Nanobody edits against a bacterial DUF2283 protein

A lone phenylalanine sat among the isoleucines and leucines of the site on this bacterial DUF2283 domain-containing protein, where strands and helices formed a greasy surface dotted with lysines and glutamates. The binder was a nanobody, numbered sequentially along its chain. Every structure and binding outcome here came from computation, and none from experiment.

Target: MKPQVKYNKNSNILSIKLSKKKSVDSEIKGNIVIDFDENGEIVNIEIMKINLNEFAKIQKLASLRDLVKV

Starting nanobody: QVQLQESGGGLVQPGGSLRLSCAASGSISDIILIGWYRQDPGKGRELVALIIFKEYINYAGSVKGRFTISRDNAKNTVYLEMSSLKPEDTAVYYCNAQGIFGLSPSERFWGQGTQVTVSS

The two are predicted to dock like this:
Amino acid sequence: MKPQVKYNKNSNILSIKLSKKKSVDSEIKGNIVIDFDENGEIVNIEIMKINLNEFAKIQKLASLRDLVKV
Amino acid sequence: QVQLQESGGGLVQPGGSLRLSCAASGSISDIILIGWYRQDPGKGRELVALIIFKEYINYAGSVKGRFTISRDNAKNTVYLEMSSLKPEDTAVYYCNAQGIFGLSPSERFWGQGTQVTVSS
Repeated sequence: MKPQVKYNKNSNILSIKLSKKKSVDSEIKGNIVIDFDENGEIVNIEIMKINLNEFAKIQKLASLRDLVKV
Repeated sequence: QVQLQESGGGLVQPGGSLRLSCAASGSISDIILIGWYRQDPGKGRELVALIIFKEYINYAGSVKGRFTISRDNAKNTVYLEMSSLKPEDTAVYYCNAQGIFGLSPSERFWGQGTQVTVSS
């Protein structure tokens, strides 16, 4: 599937959905959560505590054209 | 198209160091994830280190403090500096890049892998 990047300004969470497969394992480091499928491939990433200024910086640094907002 | 080529693997003794390189050919301007995975025969791939949005870095717990991921934008290359190597770090190491927005399907790009063997 295409990666879907969503930013929720109410929760300050930036989400990257990479697969429709079911998550069976997760790793947590600080404000980053990474979910994995049964083959060890990444399904989803959540980055917490991202305010609007940090989100704008990420868009610029990553050269992202459009993000889906909540 | 992006092609990834890993290099720098080899045989080292416990406690030793290696630097893996992942050279990318083609355009990587829209890549949102780039990093390193490793795999033992017959098992799934384990994430080792990841750069997200060219900004955030994540390490697997088993390698934190011993491995460092970095990138050199001028050379279009991502590195994995491995130190204090242990026998359990023995694996084939793969570079992976993912994420292109647009109407086209997104693709995952994998290298061919480089063997790292840590033994006495």

At the start, the binder's CDR2 put F53 against target V5, L14, I16, I58, A62 and L64, and Y56 against target I47, I50 and I58. Binder E55 and R108 formed salt bridges with target K57 and E41. This design was the first running best.

The first mutant combined L33->R in CDR1 with Y59->F in CDR2. Predicted binding was diminished. L33 had rested on target L18 and I45, while Y59 only grazed E27 and K29. The mutant had no reliable pose. A charge among hydrophobic side chains was a plausible cause, though the edits were not separated.

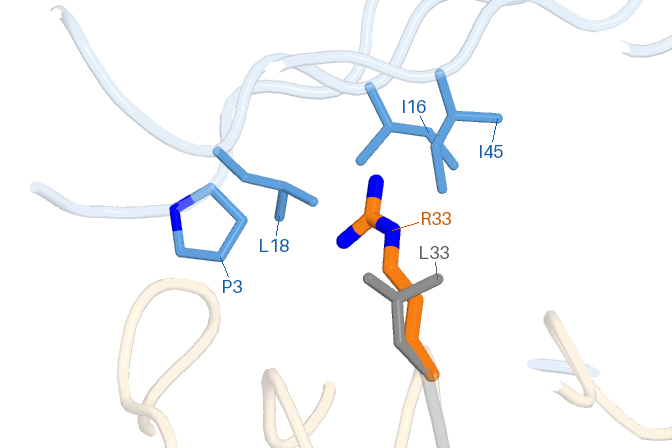
L33->R laid onto the earlier pose near target P3, I16, L18 and I45, with the old side chain gray, the new one orange and the target blue. Only one of the repeated predictions is pictured each time, with dashes for its possible hydrogen bonds; a bond that most other predictions lack is treated as absent in the text.

For G102->T with S106->R, both in CDR3, the computed verdict was that binding worsened. G102 had brushed target K2, and S106 had brushed M1, K2 and P3. No dependable pose emerged. Arginine may have suited this positively charged terminus poorly, or threonine may have stiffened the loop.

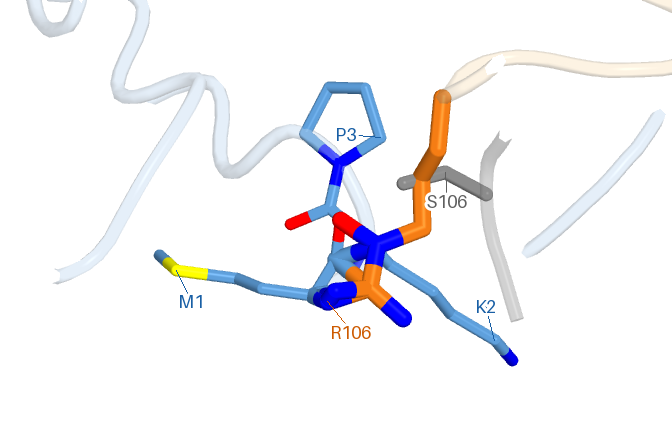
S106->R beside target M1, K2 and P3.

The binder with N58->D and Y59->N in CDR2 was a weaker predicted hit than the running best. N58 had lain on target I34, with Y59 at the fringe of E27 and K29. The complex became uncertain, perhaps because a carboxylate is costly to bury against isoleucine, though the loss of the tyrosine could also have mattered.

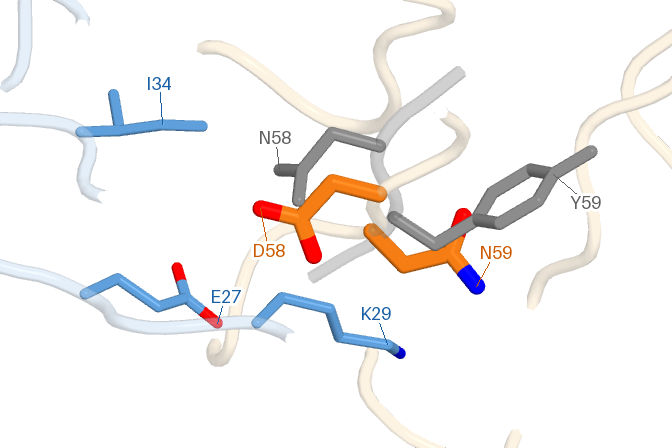
N58->D and Y59->N near target E27, K29 and I34.

Next, F53->Y in CDR2 was examined alone. It reduced modelled binding. The phenylalanine had occupied the hydrophobic pocket around target L14 and I16, and the tyrosine mutant could not be placed with confidence. The pocket probably offered neither room nor a partner for the added hydroxyl.

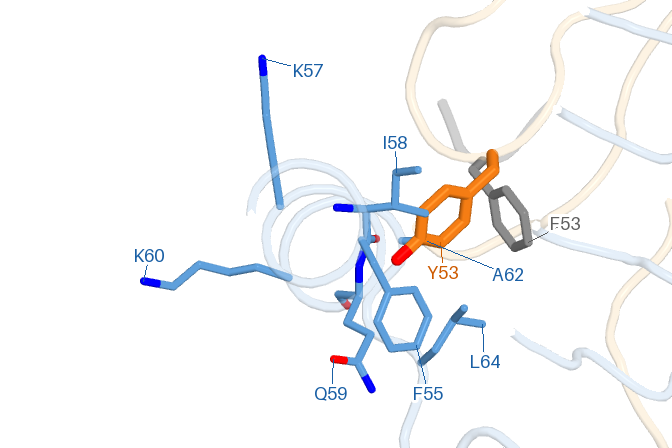
F53->Y laid onto the earlier pose, with target F55, I58, A62 and L64 among the residues drawn.

The verdict on L50->Y with E55->L in CDR2 was poorer predicted binding. L50 had lightly touched target I34, I42 and I45, and E55 had paired with K57. No convincing pose remained. Crowding by the ring or removal of the charge pair could each have been responsible.

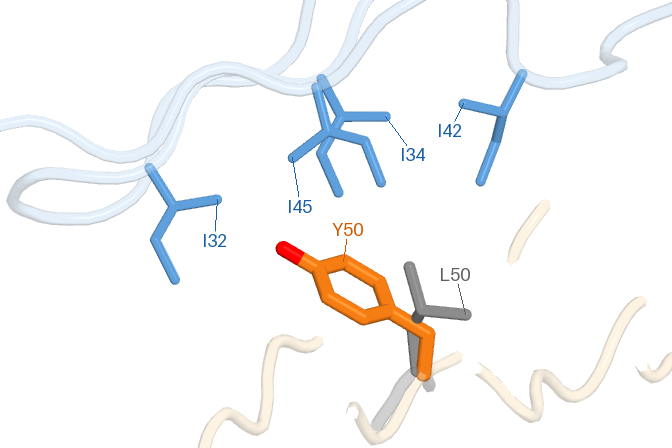
L50->Y laid onto the earlier pose near target I32, I34, I42 and I45.

With K54->R in CDR2, the binder was computed to be a weaker hit than the running best. The lysine had only skimmed target L61, yet this charge-preserving edit left the pose unresolved. The contacts did not explain why.

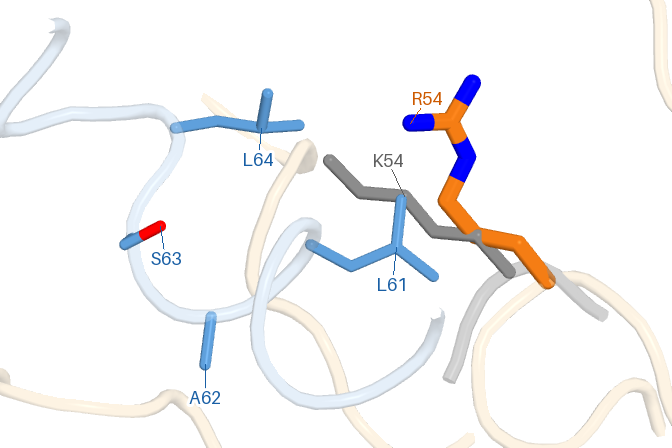
K54->R near target L61, A62, S63 and L64.

The following mutant paired S29->D in CDR1 with N58->Y in CDR2. Predicted binding was enhanced. Binder position 29 made no lasting contact in either form. Y58 kept the asparagine's contact with target I34 and also reached E27 and K29. A ring with a polar tip plausibly suited this mixed surface, although the edit was not tested alone. Both edits entered the running best.

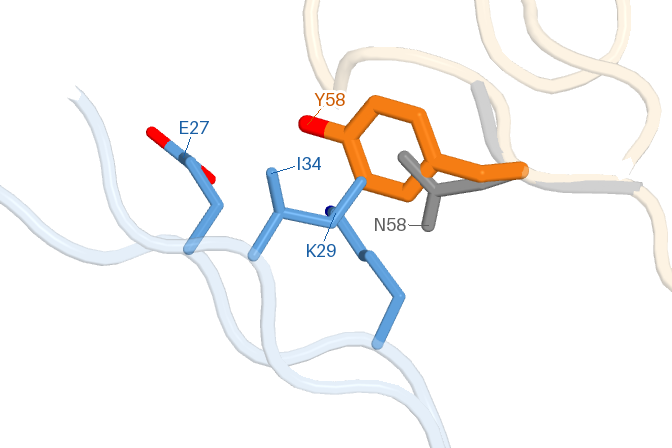
N58->Y against target E27, K29 and I34.

For F53->L in CDR2 with P105->G in CDR3, the modelled verdict was improved binding. L53 retained target L14, I16 and I58 but gave up V5, A62 and L64. P105 had grazed target K2, and the glycine made no stable contact. Fewer contacts did not explain a gain, though a compact leucine might have seated more easily, or glycine might have relaxed the loop. Both edits were carried forward.

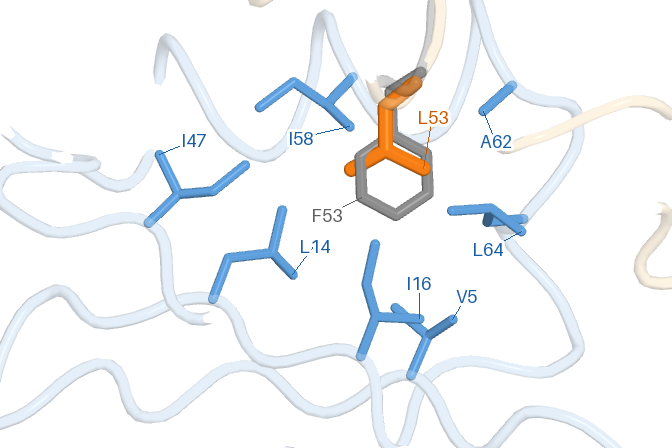
F53->L among target V5, L14, I16, I47, I58, A62 and L64.

The binder with I100->L and G102->E in CDR3 was a predicted hit comparable to the running best. Position 100 traded target V5 and L64 for P3, and position 102 stayed clear of the target before and after. One hydrophobic contact may have made up for the others. Neither edit was kept.

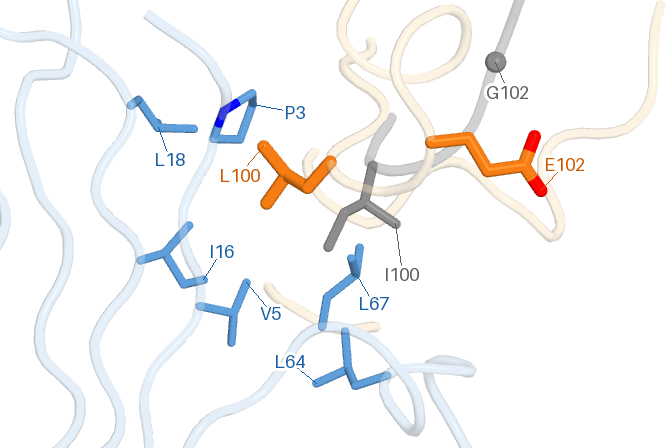
I100->L and G102->E near target P3, V5, L64 and L67.

Y56->F and Y58->R in CDR2 were then examined together. Computed binding was greatly diminished. The pose shifted, and position 56 left target I47, I50 and I58 for E27, K29, I32 and I34, largely where Y58 had been. R58 formed a salt bridge with target D25 and lay on F36. Binder Y37 picked up target E41, and binder L33 exchanged L18 and I45 for I42, while binder L47 lost F36. The new polar contacts apparently could not repay the disrupted packing.

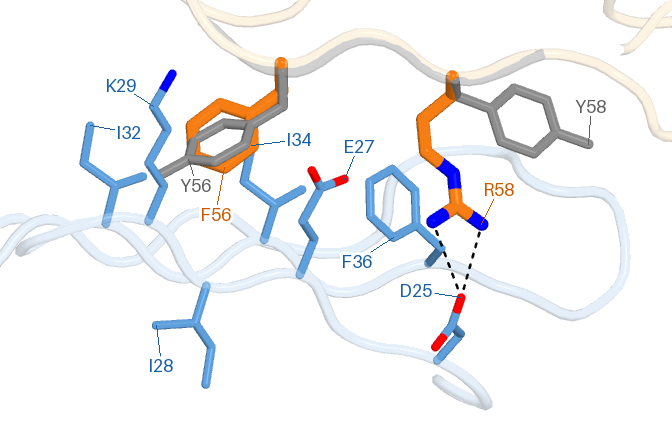
Y56->F and Y58->R near target D25, E27, K29, I34 and F36, with the old binder laid onto the new pose.

The verdict on Y58->L in CDR2 with G99->Q in CDR3 was much worse predicted binding. L58 touched target K29, I32 and I34 but no longer E27. Q99 lacked the glycine's faint contact with target P3, and binder L53 lost L14. Hydrophobicity alone may not have replaced the tyrosine, or glutamine may have distorted CDR3.

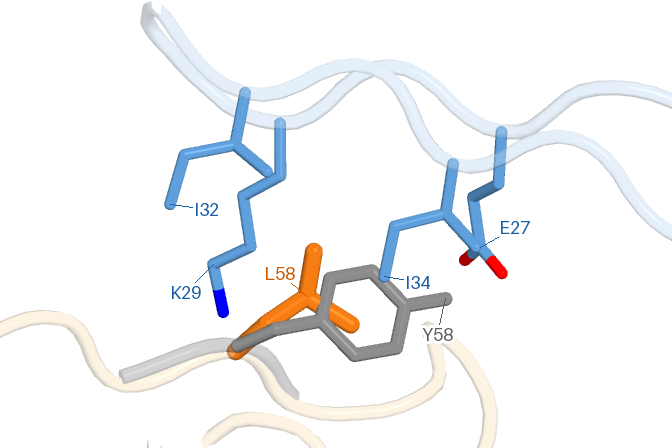
Y58->L against target E27, K29, I32 and I34.

Carrying only S106->R in CDR3, the binder was a weaker modelled hit than the running best. The serine had by now settled against target K2, whereas arginine held no contact, and binder I100 lost target L64. Its bulk or like charge probably unsettled the loop, in keeping with the earlier mutant that contained it.

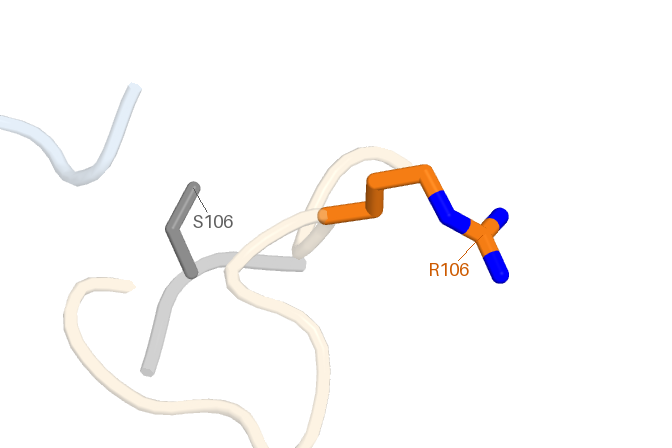
S106->R with the old binder laid onto the new pose and no target residue near enough to draw.

Another mutant joined Y58->K in CDR2 to S106->Y in CDR3. Predicted binding fell sharply. The binder took a different pose, with K58 leaving target K29 and I34 to bridge to D25 and E27 and lie on F36. Y106 sat on target P3 and L18 instead of K2. As with arginine at 58, new salt bridges accompanied a displaced binder, although either edit could have moved it.

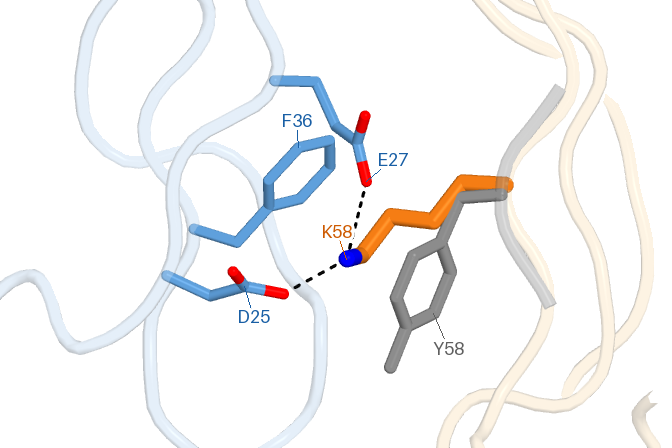
Y58->K near target D25, E27 and F36, with the old binder laid onto the new pose.

For K54->I in CDR2 with S106->Q in CDR3, the computed verdict was worsened binding. In the running best, K54 lay on target L61 and hydrogen-bonded to its backbone. Isoleucine kept only the packing, having no side-chain donor. Q106 lost target K2, and binder L53 swapped target I58 for L64. Any of these losses could have contributed.

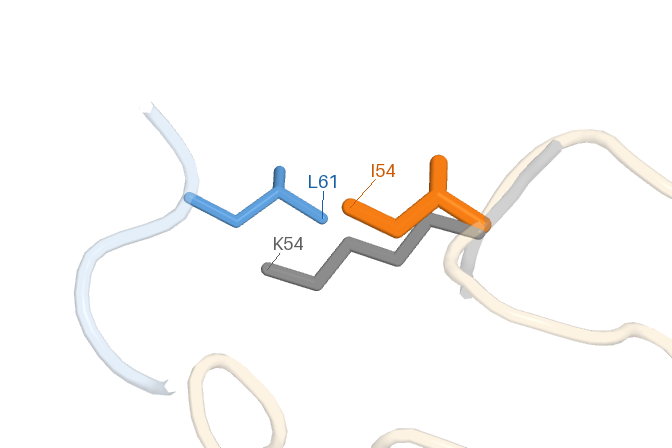
K54->I beside target L61.

The binder with F101->I in CDR3 was a stronger predicted hit than the running best. The phenylalanine had by then touched only target S63, while isoleucine reached S63, L64 and L67. The branched side chain probably nested better against these helical leucines. Binder D29 gained a backbone hydrogen bond to S63, L33 gained I42, and L53 exchanged I58 for V5. Binder K54 lost its hydrogen bond and Q98 its contact with P3. The edit was retained.

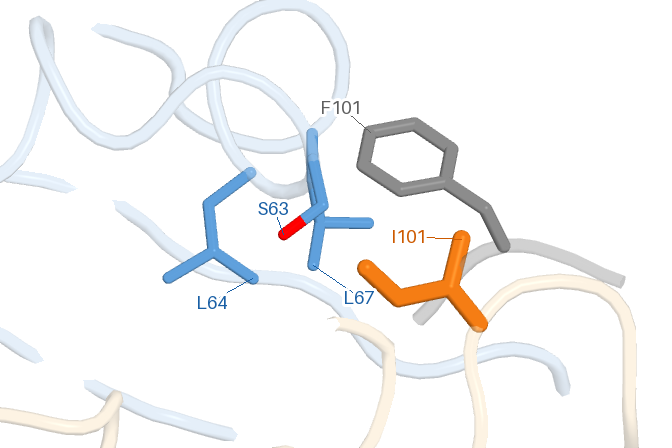
F101->I against target S63, L64 and L67.

I100->L and G102->E in CDR3 were examined again on this background. Modelled binding was diminished. I100 had no persistent contact and L100 just brushed target P3, while position 102 skimmed K2 in both forms. Further off, binder L53 lost target V5 and L14, and binder E55 lost target I58. The formerly neutral pair seemed now to loosen CDR2, and was not kept.

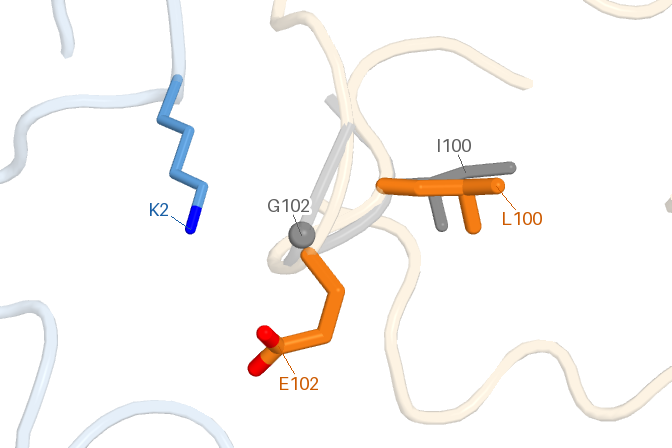
G102->E and I100->L, with target K2 drawn.

The best design overall carried S29->D, F53->L, N58->Y, F101->I and P105->G. Its predicted binding was far better than at the start, and its modelled interface was confident.

Final nanobody: QVQLQESGGGLVQPGGSLRLSCAASGSIDDIILIGWYRQDPGKGRELVALIILKEYIYYAGSVKGRFTISRDNAKNTVYLEMSSLKPEDTAVYYCNAQGIIGLSGSERFWGQGTQVTVSS

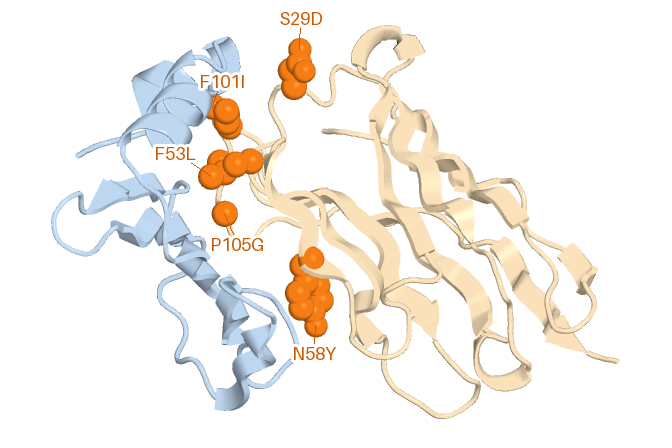
The final complex, with the target pale blue, the binder pale orange and side chains that differ from the start as orange spheres.

The predictions favored broad hydrophobic coverage of this target. Binder position 53 suited a nonpolar side chain such as leucine against target V5, L14, I16 and L64, and position 101 suited isoleucine against S63, L64 and L67. Binder L33 covered target L18, I42 and I45. Tyrosines were favored at binder 56, on target I47, I50 and I58, and at binder 58, across E27, K29 and I34. Around the edge, the best design kept K54 on target L61, R108 paired with E41, and small residues at 104 and 105 hydrogen-bonded to the backbone of M1.

The clearest edits to avoid, each predicted to weaken binding on its own, were tyrosine at binder 53 and arginine at 54 or 106. Charged residues at 33 or 58, leucine at 58 and other large side chains at 106 also fared poorly, though only in combination. New salt bridges did not compensate when the modelled binder slid from its hydrophobic contacts.